# Mutating a two-helix minibinder against a DUF4864 protein

The starting design was a 68-residue minibinder that laid two helices against a DUF4864 domain-containing protein from unclassified Paracoccaceae. All structures and binding changes here were computed from modelled interfaces, not measured.

Target sequence: MRWFIGFLMLATATFADVKDEVQTTIASQLDAFLQDDFARAFEYASPSIQRMFRNSDNFGMMVQRGYPMVWRSAKSRFLEFAQDQRGPYQLIEITDSDGRIHTLRYDMIETPAGWRIRGVQVLPGTAFSS

Starting binder: MMSEEEKEKKRKKLSKAFIKLGKKMSNIILAYSGNEDTMSEETKEEILQYFDNLLEERKKLVKEEKKL

Computed backbone of the complex, before any changes:
């Protein structure tokens, strides 16, 4: 064994690694809503959202009534993952239970516990029946 | 006594109100989160109080929905 490097794996997060974690976080929250597991869905929300809603029931009921395509997503497809002045964001196409297609913007924030959802906006656009 | 047609019309009106309220909440969440580090504690408290009022408005809409 002439040369043996004690190999330290470089544990740097790449853009692709961040994108994968962000998409897993969003998918996990969508799954929690499908199960009406508002406590689990609330854990994926940012600390600011958690403070503002105070509890998972308030949060879950707001999503259930105000964002029914998020509460009951029949299909979802990740679009662009990018960054702007507000930070990292993921565009997502959600097909609701009526077959209507919505484009949403998920603003993301990194916390000591991992990536969390900082805000969600339904983007204006052309609705397509699936 | 309200007909089924009148109840359905009111359900659709309430659905629109819930969506509008959720949009208001989302806009405040983004503004609060984007400026949290630069706000005074007094300003944060005022925004949180306004958000509590929106949560109360949602409770009123739920109450109206249950009457149907």

The binder's Met25, Ile29 and Tyr32 in helix 1, with Leu48, Phe51 and Leu55 in helix 2, covered a hydrophobic patch formed by target Ile49, Met52, Phe53 and Met62. Around it, binder Glu36, Asp52 and Glu65 made salt bridges to target Arg51, Arg54 and Arg65, respectively. This design was the first lead. Below, residues belong to the binder unless marked as the target's.

## p.Met25Phe, p.Glu36Lys and p.Leu55Trp

Met25 touched target Phe53 and Met62, Glu36 bonded to target Ser48 and Arg51, and Leu55 rested on target Phe53. Predicted affinity annotation (all three mutations): a large decline from the current lead.

The mutant could not be placed reliably and was dropped. Larger rings may have crowded the patch, but no single mutation could be blamed.

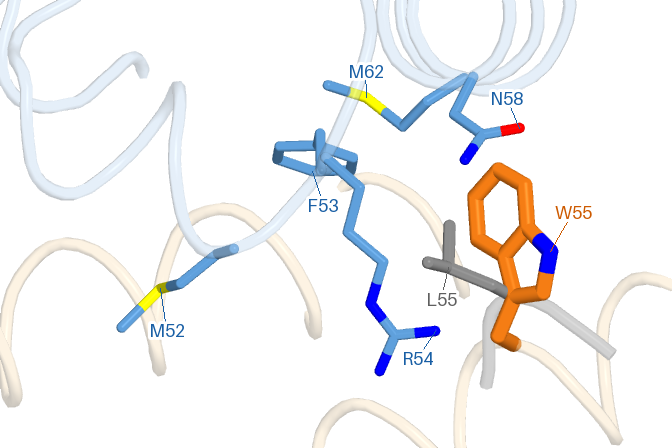
p.Leu55Trp near target Met52, Phe53 and Arg54, with the old side chain gray, the new one orange and target residues blue. Dashes in these pictures mark polar contacts in a single prediction; the text goes by what most predictions agree on, which may be fewer bonds.

## p.Gly34Val

Gly34, in helix 1, only grazed target Arg118. With p.Gly34Val, the binder was expected to bind more tightly, and this mutant became the current lead.

Val34 and Leu30 both gained contact with target Arg86, although Leu30 left target Gly119 and Gln121. Valine probably supplied a nonpolar surface for the arginine's hydrocarbon stem.

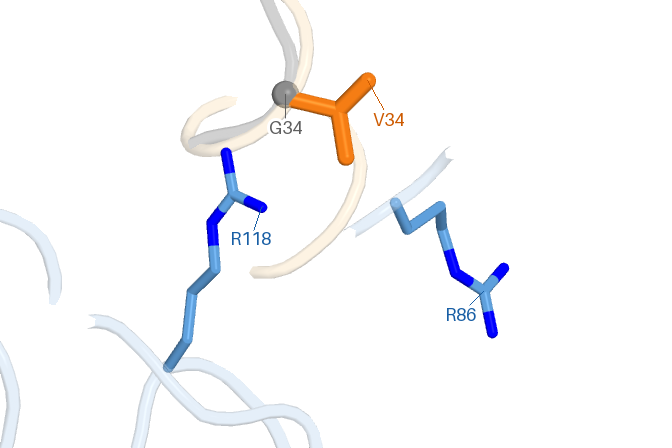
p.Gly34Val beside target Arg86 and Arg118.

## p.Phe18Leu, p.Ser26Glu and p.Ile29Leu

In helix 1, Phe18 lay against target Arg65, Ser26 hydrogen-bonded to target Tyr67 and the target Val120 backbone, and Ile29 touched target Ile49, Met52 and Phe53. Against the target, these mutations made for a much worse predicted binder, and were discarded.

Leu18 hardly reached target Arg65, Glu26 met target Met62 and Tyr67 without either hydrogen bond, and Leu29 lost target Ile49. Any of these losses could have mattered.

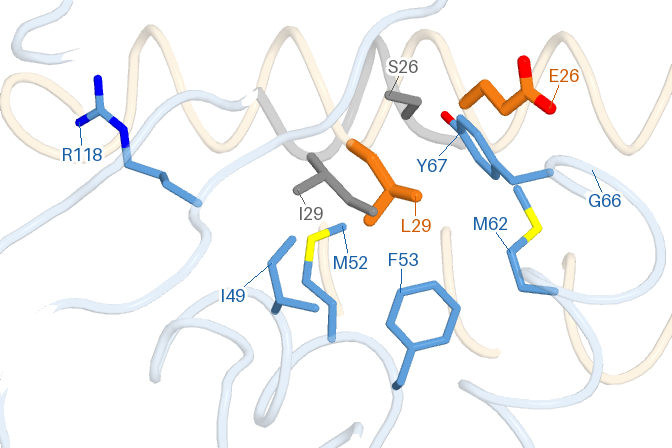
p.Ile29Leu and p.Ser26Glu among target Ile49, Met52, Phe53, Met62 and Tyr67.

## p.Phe51Met

Phe51 reached from helix 2 to target Met52 and Phe53. Checked in silico, p.Phe51Met looked like a major downgrade, so the lead stood.

Met51 kept only target Met52, while Asn27 and Ser33 lost hydrogen bonds. In this setting, the flexible chain apparently failed to replace the ring against target Phe53.

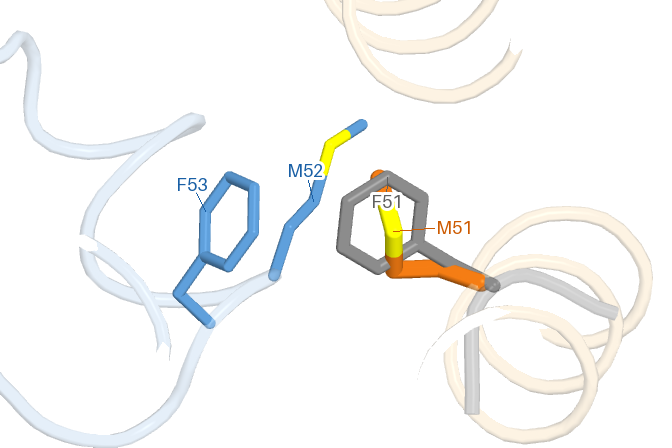
p.Phe51Met beside target Met52 and Phe53.

## p.Phe18Met, p.Ser26Asn and p.Glu36Leu

Phe18 touched target Arg65, Ser26 bonded to target Tyr67 and Val120, and Glu36 bonded to target Ser48. Under these mutations, predicted affinity moved sharply downward, and none was kept.

Met18 retained its partner and Asn26 still bonded to target Tyr67, but the bonds to target Val120 and Ser48 disappeared. Met25 also left target Phe53, so several disturbances may have added up.

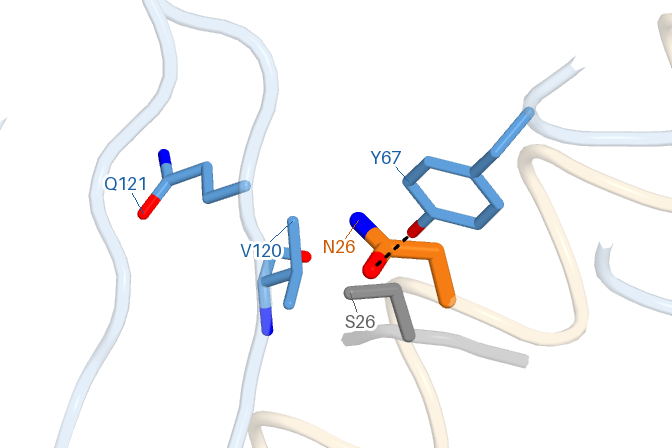
p.Ser26Asn near target Tyr67, Val120 and Gln121.

## p.Ser15Ala, p.Ser33Asp and p.Glu36Lys

Along helix 1, Ser15 had no stable partner, Ser33 hydrogen-bonded to target Arg118, and Glu36 to target Ser48. Predicted affinity annotation (all three mutations): an improvement over the current lead. All were carried forward.

Asp33 formed a salt bridge with target Arg118 and took over the bond to target Ser48, which Lys36 only brushed. Ala15 stayed unengaged, and Ser26 lost its bond to target Val120. The new charge pair was a plausible source of the gain, though it was not tested alone.

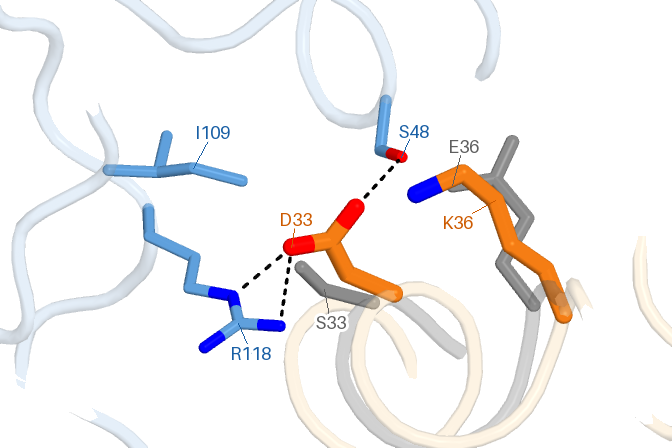
p.Ser33Asp and p.Glu36Lys near target Ser48, Ile109 and Arg118.

## p.Phe18Asp

Phe18 still leaned on target Arg65. With p.Phe18Asp, the binder was expected to bind far less tightly, so phenylalanine stayed.

Asp18 did form a salt bridge with that arginine. An exposed charge pair competes with water, and it probably could not repay the loss of a broad ring surface.

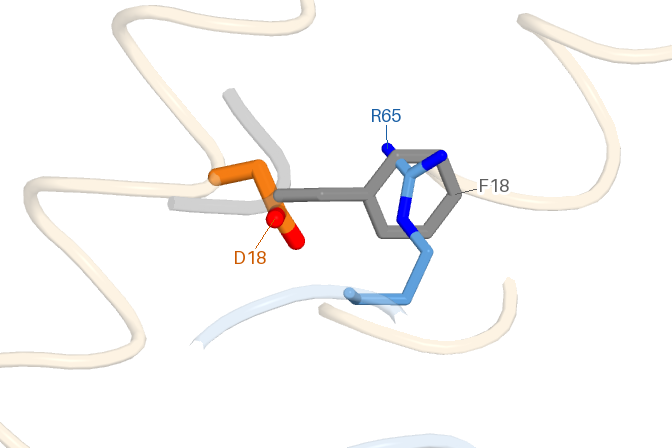
p.Phe18Asp beside target Arg65.

## p.Ile29Val, p.Phe51Met and p.Lys59Leu

Ile29 and Phe51 shared target Met52 and Phe53, while Lys59 in helix 2 had no lasting contact. Against the target, the trio made for an essentially unchanged binder in the prediction, and was not adopted.

Val29 kept all of isoleucine's partners, including target Ile49, and Leu59 found none. This time Met51 reached target Phe53 as well as target Met52, which may explain why a previously costly mutation was tolerated.

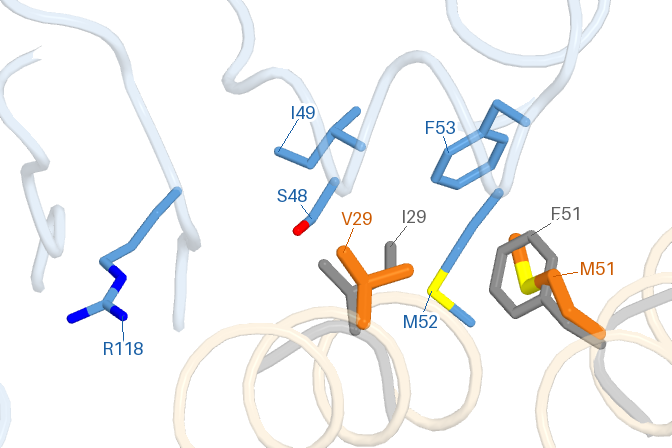
p.Ile29Val and p.Phe51Met near target Ile49, Met52 and Phe53.

## p.Phe18Lys, p.Ile19Met and p.Asn27Phe

Phe18 covered target Arg65, Ile19 met target Gly66 and Pro68, and Asn27 skimmed target Gln121. Checked in silico, these helix 1 mutations looked like a severe downgrade, and were dropped.

No dependable binding arrangement emerged. Repulsion between Lys18 and target Arg65 was one possible cause.

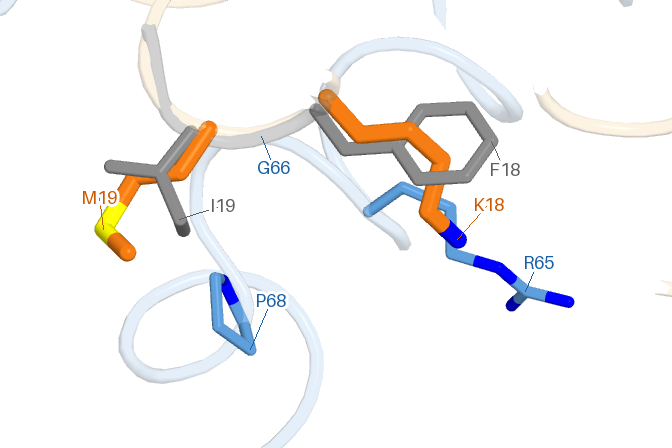
p.Ile19Met and p.Phe18Lys, overlaid on the earlier design's pose, near target Arg65, Gly66 and Pro68.

## p.Met25Leu, p.Asp33Gln and p.Ile47Val

Met25 sat on target Phe53 and Met62, Asp33 linked target Ser48 and Arg118, and Ile47 in helix 2 grazed target Met52. Under these mutations, computed affinity moved steeply downward, leaving the lead in place.

The mutant's position was too uncertain to assign contacts. Removing the charge at 33 or adding a branch at 25 may have contributed.

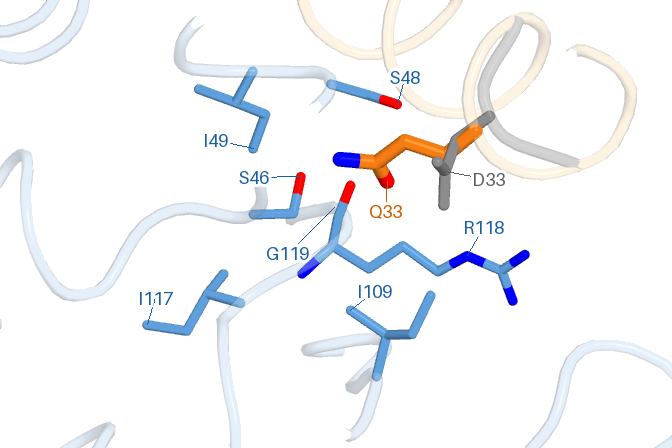
p.Asp33Gln, overlaid on the earlier design's pose, near target Ser48, Ile109 and Arg118.

## p.Gly22Val, p.Met25Trp and p.Asp33Asn

The Gly22 backbone, in helix 1, bonded to target Tyr67, Met25 occupied the hydrophobic patch, and Asp33 paired with target Arg118. Predicted affinity annotation (all three mutations): a large decline from the current lead, which was retained.

Val22 touched target Arg65, Gly66 and Tyr67 without that bond, and Trp25 kept methionine's partners. Asn33 bonded only to the target Arg118 backbone. Both added bulk and the missing salt bridge were plausible causes.

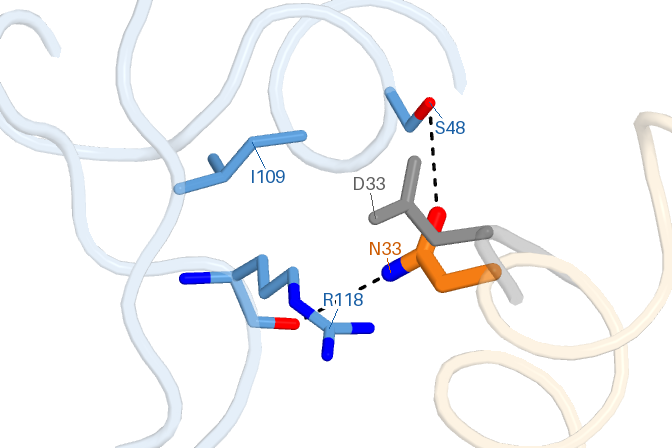
p.Asp33Asn near target Ser48, Ile109 and Arg118.

## p.Lys59Leu

Lys59 had no persistent partner on the target. With p.Lys59Leu alone, the binder was expected to bind about as tightly, and lysine stayed.

Leu59 was equally unengaged, which probably explained the indifference.

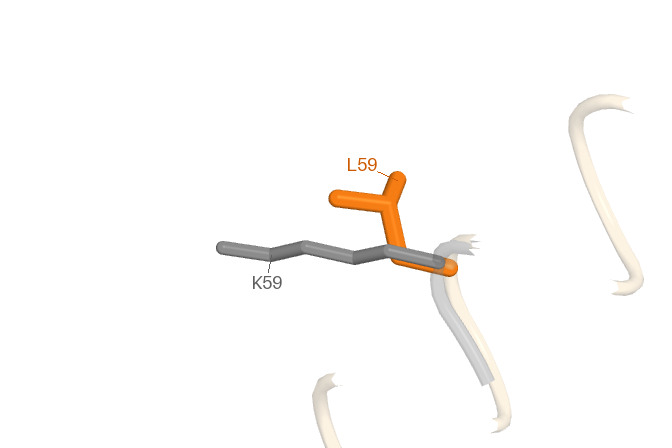
p.Lys59Leu, with no target residue close enough to draw.

## p.Met25Trp

Met25 nestled against target Phe53 and Met62. Against the target, p.Met25Trp alone made for a far worse modelled binder, and was rejected.

Trp25 touched the same residues, so the contacts did not explain the drop. A rigid indole may have fitted less well than flexible methionine.

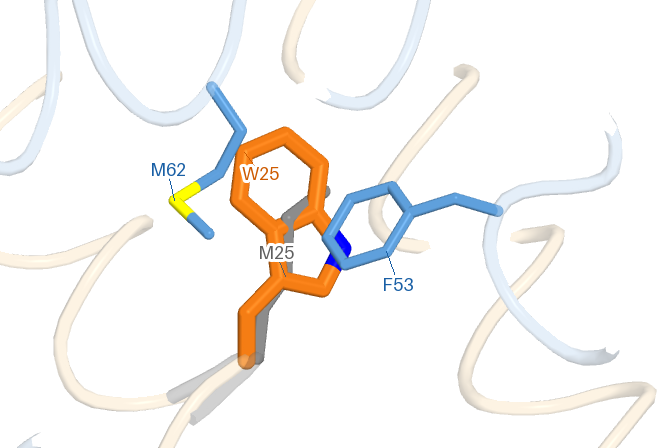
p.Met25Trp beside target Phe53 and Met62.

## p.Gly22Ala

Gly22 held target Tyr67 through a backbone hydrogen bond. Checked in silico, p.Gly22Ala looked like a wash, and the lead kept glycine.

Ala22 lost the bond but rested against target Met62, Gly66 and Tyr67, perhaps an even trade.

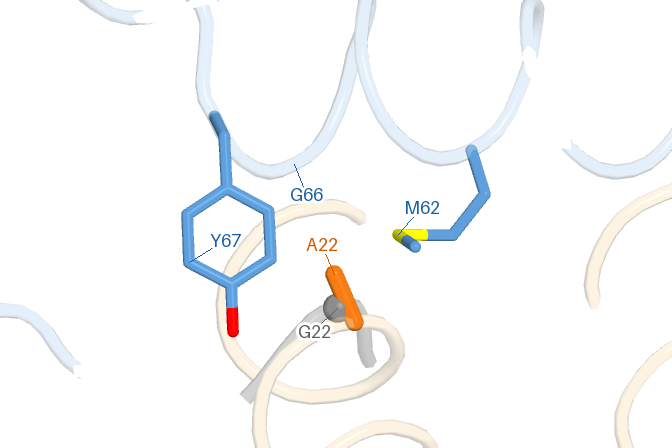
p.Gly22Ala among target Met62, Gly66 and Tyr67.

## p.Arg58Asn

Arg58, in helix 2, lay on target Met61 and bonded to its backbone. Under p.Arg58Asn, predicted affinity moved upward, and the mutant became the current lead.

Asn58 made only glancing contact with target Met61 and Met62, but Lys59 now touched target Met61 and Val62 met target Arg65. A shorter, neutral side chain may have let its neighbors settle against this arginine-rich surface.

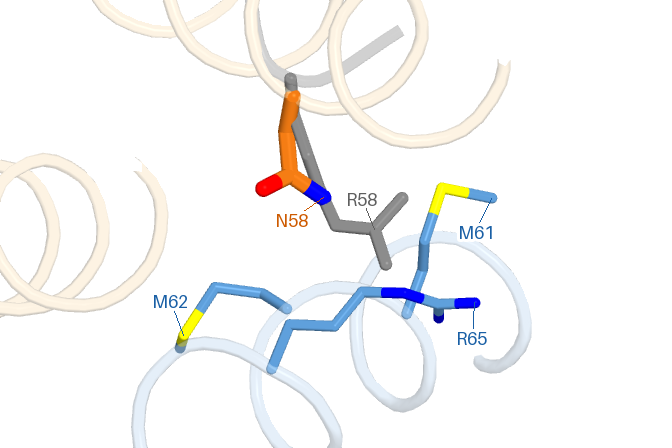
p.Arg58Asn near target Met61, Met62 and Arg65.

## p.Phe18Pro

The Phe18 ring remained against target Arg65. Predicted affinity annotation (p.Phe18Pro): a decline from the current lead. The mutation was not kept.

Pro18 still touched the arginine, while Val34 lost target Arg86. Proline offers less surface and lacks a backbone hydrogen-bond donor, so it may have unsettled helix 1.

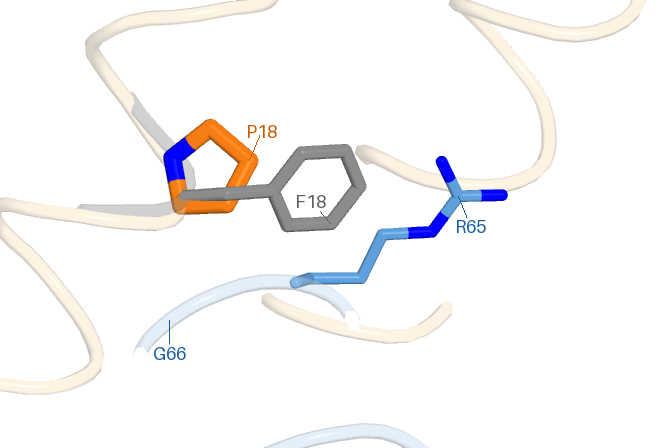
p.Phe18Pro beside target Arg65 and Gly66.

## The resulting design

The best design carried p.Ser15Ala, p.Ser33Asp, p.Gly34Val, p.Glu36Lys and p.Arg58Asn. It was predicted to bind far better than the start, with a confidently modelled interface.

Final binder: MMSEEEKEKKRKKLAKAFIKLGKKMSNIILAYDVNKDTMSEETKEEILQYFDNLLEENKKLVKEEKKL

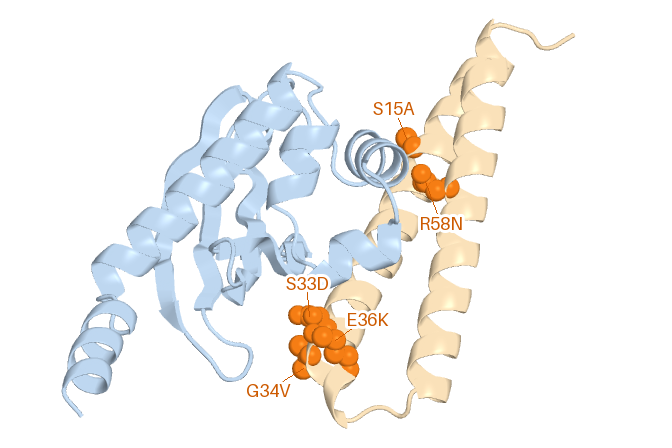
The final complex, with the target pale blue, the binder pale orange and side chains that differ from the start as orange spheres.

## What this target wants from a binder

The predictions favored close hydrophobic coverage of target Met52 and Phe53, supplied by Met25, Ile29, Tyr32, Leu48, Phe51 and Leu55. Methionine was preferred to tryptophan at 25. Phenylalanine was the safer choice at 51, where methionine was tolerated only alongside Val29 and Leu59.

Around that core, they favored an aromatic ring at 18 against target Arg65, valine at 34 against target Arg86, and a short, neutral residue at 58. The best design also had a tiny residue at 22 and serine at 26 beside target Tyr67, and aspartate at 33 between target Ser48 and Arg118, although 26 and 33 were never varied alone. Asp52 and Glu65 kept their salt bridges to target Arg54 and Arg65.

The predictions argued against bulky rings at 25 and against aspartate or proline at 18. Less directly, they discouraged enlarging Ser26 or neutralizing Asp33.